Designing a nanobody against a MurR/RpiR family regulator

A methionine, long, flexible and nonpolar, began the target chain, just ahead of a helix that mixed hydrophobic residues with lysines. The target was a MurR/RpiR family transcriptional regulator from Alteromonadales, possibly a single domain of it.

Target: MSLFIKIKALRASLSNSESKLADYTLNNPELIRNQSSIELASAANVSQSSVVKFAQKLGYKGFPEFKFAVVDALNQQSKQETKSTHGIHSSR

Starting nanobody: QVQLQESGGGLVQAGGSLRLSCATSTHLSSLDAVAWFRQAPGKEREFVAVLNLKDDSTDYANSVKNRFTISRDNAKNTVYLQMNSLKPEDTAVYYCAAFNLRRAYDSGKDNINWGQGTQVTVSS

This is the structural model for those sequences.
């Protein structure tokens, strides 16, 4: 959850390359699970240094922490889906 | 449009504390998240802390973990940033931002309302 909020919050302050990474991450988070920093850079049409700068701007040390944050955000999405969104609220 | 007003900035010696306030013009329950960002002269705006207003989860930049705490007061429609053990590196203009998120991950734009900023200066 917090990864996607951070990305959305920083959109206005991102460079053009960082904005491409933000868009790629928001649209393709599942793909990032299996990508290296070089593969992500290529997929988003940016340099590898832009990937590192983007991760650092989000408060991570570098790509490995960013990647774990993507995986964690996807897992939090799955937990949120199973927690209480499915029909349980109909008992008001 | 949600209006945000920061307050509580000022000059403080290193090792000191400040509490910033972000008052919102709407009930916090109508927002998805409130976050703090900062920008020092000559540097890019960076993330500081976020409070998810739907589940109360929080997250912090590594540079401020264990020193800064984000919290809220629903009755006052206010989100706080408690800043302890301040360092000269924390000197910046601090901004709060309010979010209405349509989806957890989506490339959407224009869902952020910013405050005017409050200056925090940490002297050695």
């Amino acid at each position: 959850m917090s990864l996607f909020i951070k990305i959305k919050a920083l959109r206005a302050s991102l460079s053009n390359s960082e904005s491409k990474l933000a868009d790629y991450t928001l649209n393709n988070p599942e793909l990032i699970r299996n990508q290296s920093s070089i593969e992500l850079a290529s997929a988003a049409n940016v340099s590898q240094s832009s990937v590192v700068k983007f991760a650092q701007k989000l408060g991570y040390k570098g790509f490995p922490e960013f990647k774990f944050a993507v995986v964690d955000a996807l897992n939090q999405q799955s937990k949120q889906e199973t927690k209480s969104t499915h029909g349980i609220h109909s008992s008001r | 449009q949600v209006q945000l007003q920061e307050s509580g900035g000022g000059l403080v010696q290193a090792g000191g504390s400040l509490r910033l306030s972000c008052a919102t013009s709407t009930h916090l329950s109508s927002l998805d998240a409130v976050a703090w960002f900062r920008q020092a002269p000559g540097k890019e705006r960076e993330f500081v802390a976020v409070l998810n207003l739907k589940d109360d989860s929080t997250d912090y930049a590594n540079s401020v973990k264990n020193r800064f705490t984000i919290s809220r007061d629903n009755a006052k429609n206010t989100v706080y940033l408690q800043m302890n053990s301040l360092k000269p590196e924390d000197t910046a203009v601090y901004y709060c931002a309010a979010f209405n998120l349509r989806r957890a991950y989506d490339s959407g734009k224009d869902n952020i309302n910013w405050g005017q900023g409050t200056q925090v200066t940490v002297s050695s």

All structures and outcomes came from comparing computed models, and none was measured. Numbering ran sequentially along each chain, without an antibody scheme. Each round made replacements in the reference, the best binder so far.

Round 1. The D59A, D106L, S107G mutant looked like a step backward in predicted binding. In CDR2, D59 had hydrogen-bonded to target S2 and formed a salt bridge with target K6. In CDR3, S107 had made a backbone hydrogen bond to target R11, while D106 only grazed the target. The mutant had no reliable pose, and no single replacement could be blamed.

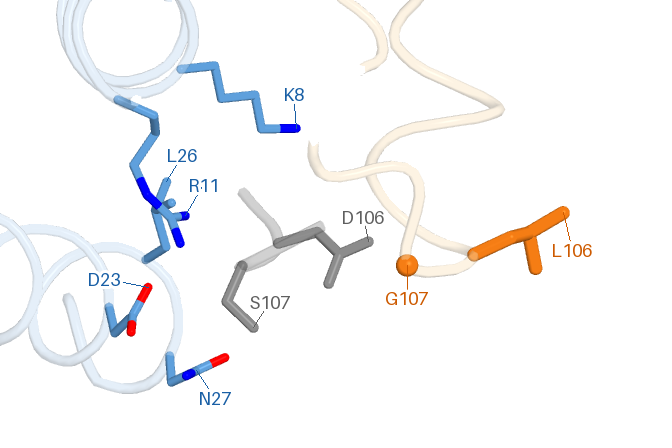
S107G and D106L overlaid on the earlier pose near target K8, R11 and L26, with old side chains gray, new ones orange and target residues blue. Dashes in these pictures mark polar contacts in a single prediction; the text goes by what most predictions agree on, which may be fewer bonds.

Round 2. For N52D, the prediction was probably no real difference in affinity. In CDR2, the asparagine had brushed target M1, whereas the aspartate lay against M1 and I5. The pose shifted, and binder V50 traded target I5 for M1, so gains may have offset losses.

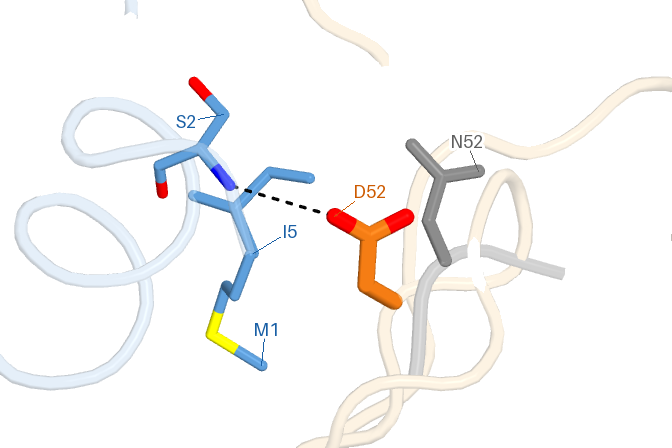
N52D with target M1, S2 and I5.

Round 3. With A104E, the modelled binder appeared to hold the target just as tightly. This CDR3 alanine had lightly touched target F4, K8 and Q77. Glutamate hydrogen-bonded to Q77, but such a bond may only repay the cost of displacing water.

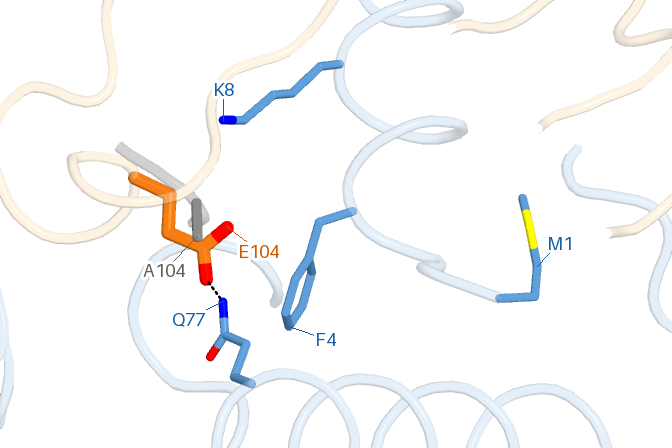
A104E with target F4, K8 and Q77.

Round 4. D55S, L101D and S107V together were predicted to bind more weakly than the reference. D55 in CDR2 had scarcely reached target Q80, S107 had bonded to target R11, and L101 in CDR3 had rested on target I5 and K8. Placing a charge against isoleucine was a plausible cost, but the replacements were not separated and no dependable pose emerged.

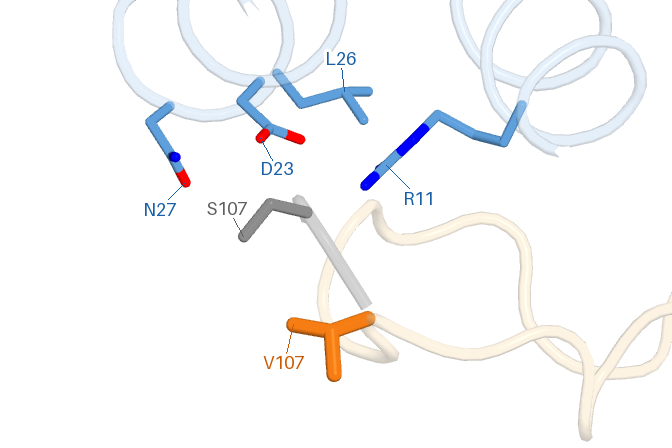
S107V overlaid on the earlier pose near target R11, D23, L26 and N27.

Round 5. The D106M mutant looked like a wash in the prediction. Aspartate had skimmed target K8 and L26, and methionine settled against target N27. That polar partner presumably offered a nonpolar side chain little reward. The starting design remained the reference.

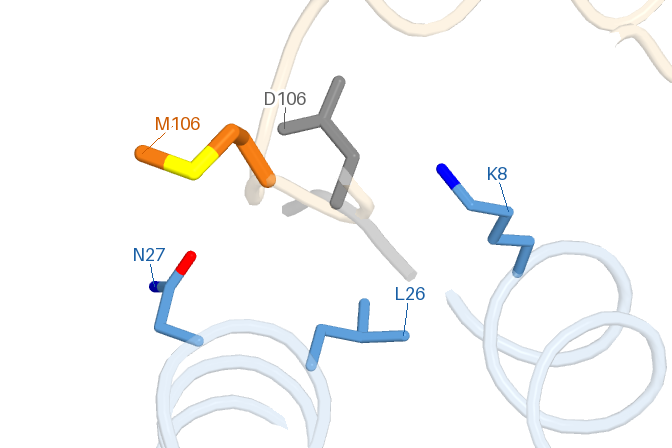
D106M with target K8, L26 and N27.

Round 6. The computed verdict on D59F was a large gain in affinity. The binder gave up its hydrogen bond to target S2 and salt bridge to K6, and the ring nestled among target M1, K6, L10, L58 and G59. The pose shifted, bringing binder F47 onto target L10 and V50 onto M1 and A9. Burying this largely nonpolar patch, which could include the hydrocarbon stem of the lysine, apparently outweighed the polar bonds. This mutant became the reference.

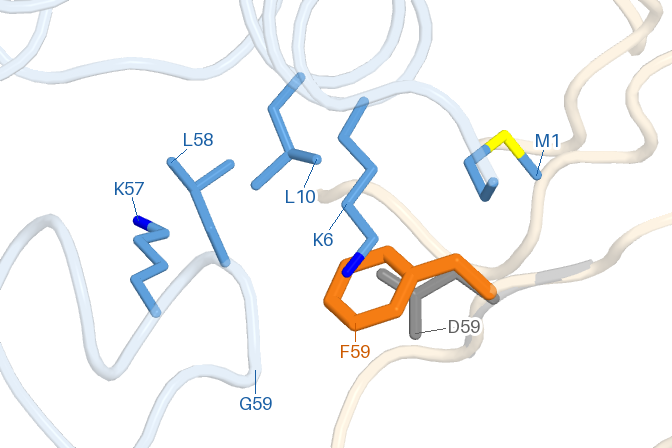
D59F among target M1, K6, L10 and L58, with the old binder overlaid on the new pose.

Round 7. With F59D, A104P and D106L, the binder was predicted to bind far less tightly. D59 recovered its bonds to target S2 and K6 as the pose moved. P104 leaned on target F4 and Q77, and L106 found no lasting partner. Given round 6, losing the ring was the likeliest cause, although the other replacements may have contributed.

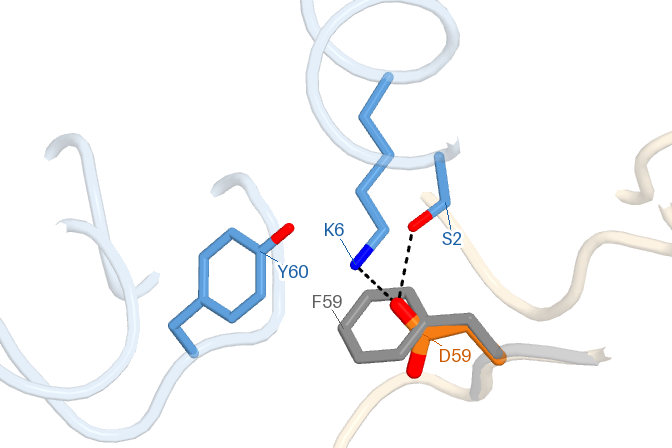
F59D with target S2, K6 and Y60, the old binder overlaid on the new pose.

Round 8. N52D, now alongside F59, was equivalent to the reference in predicted affinity. Where asparagine had grazed target M1 and I5, aspartate pressed against both and hydrogen-bonded to the S2 backbone. Binder D55 gained a bond to the target M1 backbone, while R103 lost its backbone bond to target K8. The exchange brought no net benefit, and the replacement was not kept.

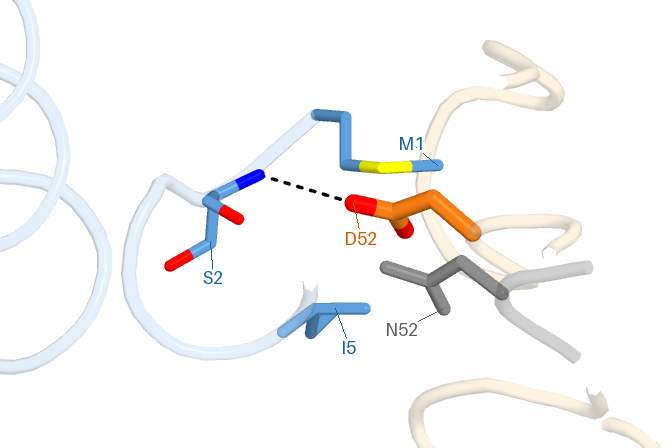
N52D with target M1, S2 and I5.

Round 9. The D55Y mutant looked like a long step backward in modelled binding. Aspartate had held no persistent contact, and tyrosine merely brushed target Q80. Binder R103 lost its backbone bond to target K8, but that had also happened harmlessly in round 8. The contacts did not explain so large a loss.

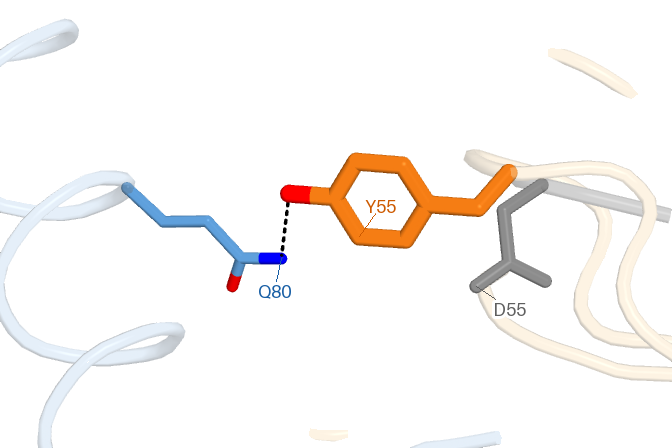
D55Y with target Q80.

Round 10. For R103L, the model suggested no real change in affinity. This CDR3 arginine had made a backbone hydrogen bond to target K8, which leucine only just reached. Binder D110 also lost a salt bridge to K8, while L101 gained contact with target F4 and F47 a backbone bond to target S13. The lost bonds thus seemed replaceable.

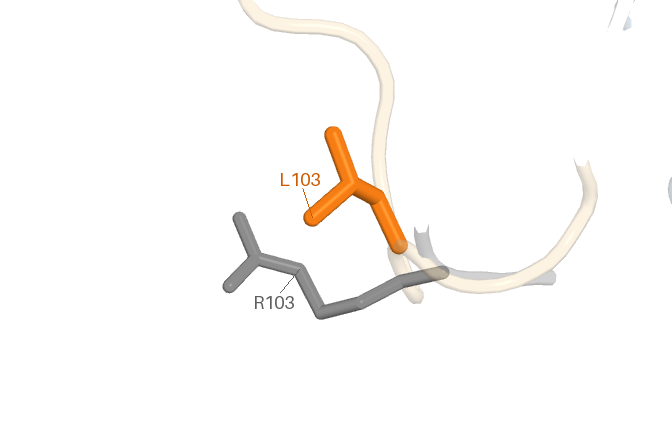
R103L, with no target residue near enough to draw.

Round 11. With F59I, the binder was expected to bind far less tightly. Phenylalanine had spanned target M1, K6, L10, L58 and G59, whereas the isoleucine mutant had no trustworthy pose. Hydrophobicity alone seemed insufficient, perhaps because a shorter, branched side chain could not cover the patch as a flat ring did.

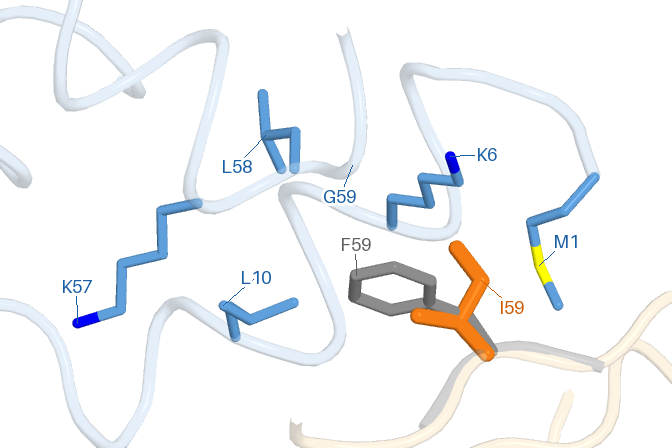
F59I overlaid on the earlier pose among target M1, K6, L10 and L58.

Round 12. I112F, set against the reference, was stronger in predicted binding. This CDR3 isoleucine had touched target K8 and A9 in the starting design but no longer did so steadily. Phenylalanine reached K8, and binder F99 gained contact with target I5 and K8, although F59 slipped off target L10. The larger side chain probably improved packing around the lysine's stem. This mutant became the reference.

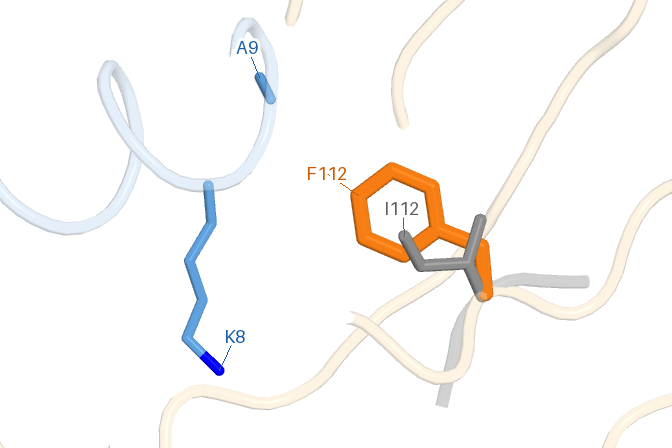
I112F with target K8 and A9.

Round 13. The N52F, N100Y, R102N mutant looked like a major setback in the prediction. N52 had by then lain against target M1 and I5. In CDR3, N100 had grazed target K8 and R102 had lacked a stable partner. No reliable pose resulted. A ring at position 52 might have crowded the start of the target chain, but it was never tested alone.

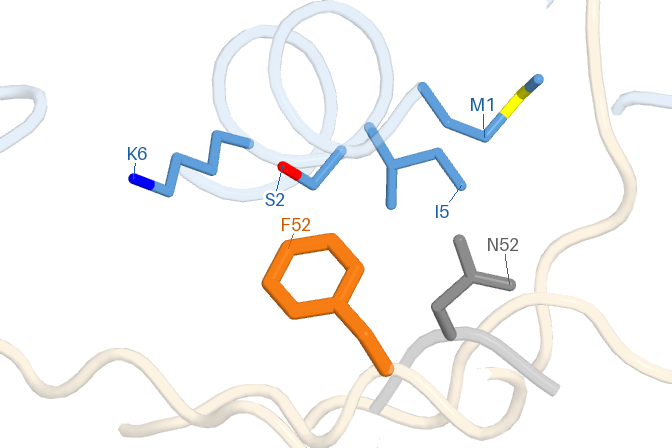
N52F with target M1, S2, I5 and K6.

Round 14. The computed reading of N52D, T58S and F99L was a probable gain in affinity. D52 kept the asparagine's contacts with target M1 and I5 and added a hydrogen bond to the S2 backbone. S58 in CDR2, like threonine, hardly touched M1. L99 retained target I5 and K8 but released A9. Binder V50 gained M1 and I5, and D55 bonded to the M1 backbone. N52D alone had twice been neutral, so the benefit could be assigned only to the combination, which became the reference.

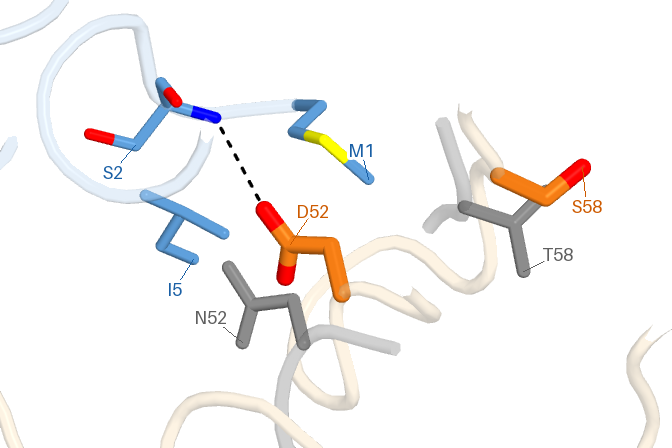
N52D and T58S with target M1, S2 and I5.

Round 15. With F59D alone, the modelled binder appeared to bind less tightly. The ring had covered target M1, K6, L10 and L58, but aspartate kept only M1. The pose shifted, and binder S107 lost a hydrogen bond to target N27. This isolated reversal supported the need for a broad nonpolar side chain here.

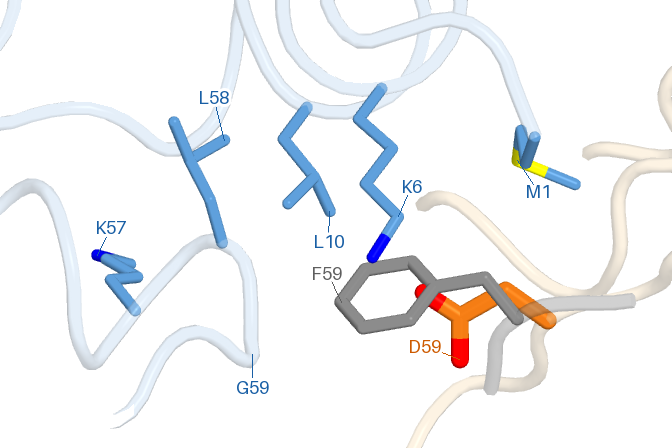
F59D with target M1, K6, L10 and L58.

Round 16. L101Y compared with the reference was weaker in predicted binding. Leucine had sat on target F4 and I5, whereas tyrosine met S2, I5 and Q80. The pose moved, costing binder D52 its bond to target S2 and binder S107 its bond to N27. The larger ring may have pushed the binder out of place.

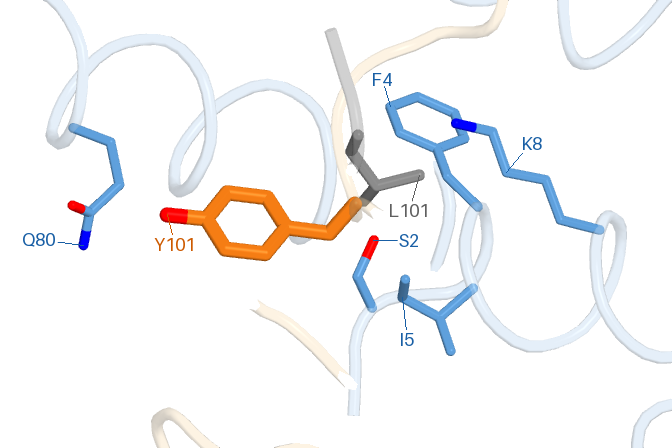
L101Y with target S2, F4, I5 and Q80.

The best design was that of round 14, carrying N52D, T58S, D59F, F99L and I112F. Its interface was confidently modelled, and its predicted binding was far better than that of the start.

Final nanobody: QVQLQESGGGLVQAGGSLRLSCATSTHLSSLDAVAWFRQAPGKEREFVAVLDLKDDSSFYANSVKNRFTISRDNAKNTVYLQMNSLKPEDTAVYYCAALNLRRAYDSGKDNFNWGQGTQVTVSS

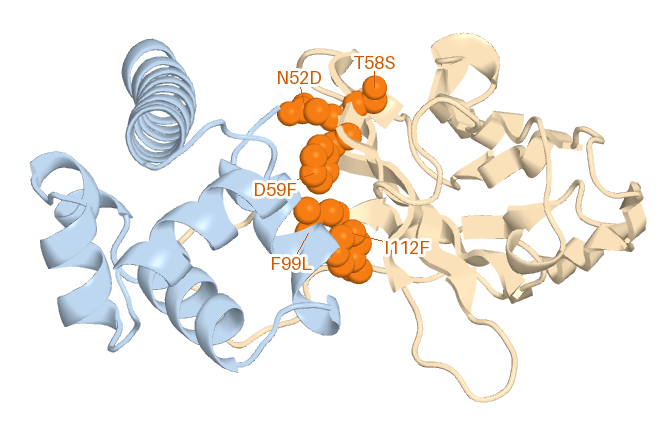
The final complex, with the target pale blue, the binder pale orange and side chains that differ from the start as orange spheres.

The predictions favored nonpolar coverage of the target's first helix and the methionine before it. Above all, they favored phenylalanine at binder position 59, against target M1, K6, L10 and L58, followed by phenylalanine at 112, against target K8 and A9. Binder leucines at 99 and 101 covered target I5 and its neighbors, while framework F37 and F47 met target A9. Small polar side chains at binder 52, 55 and 57 suited the exposed backbone of target M1 and S2, although extra hydrogen bonds alone brought no clear gain. The predictions disfavored aspartate or isoleucine at binder 59 and tyrosine at 55 or 101, and gave little reward to the single replacements tried at 103, 104 and 106.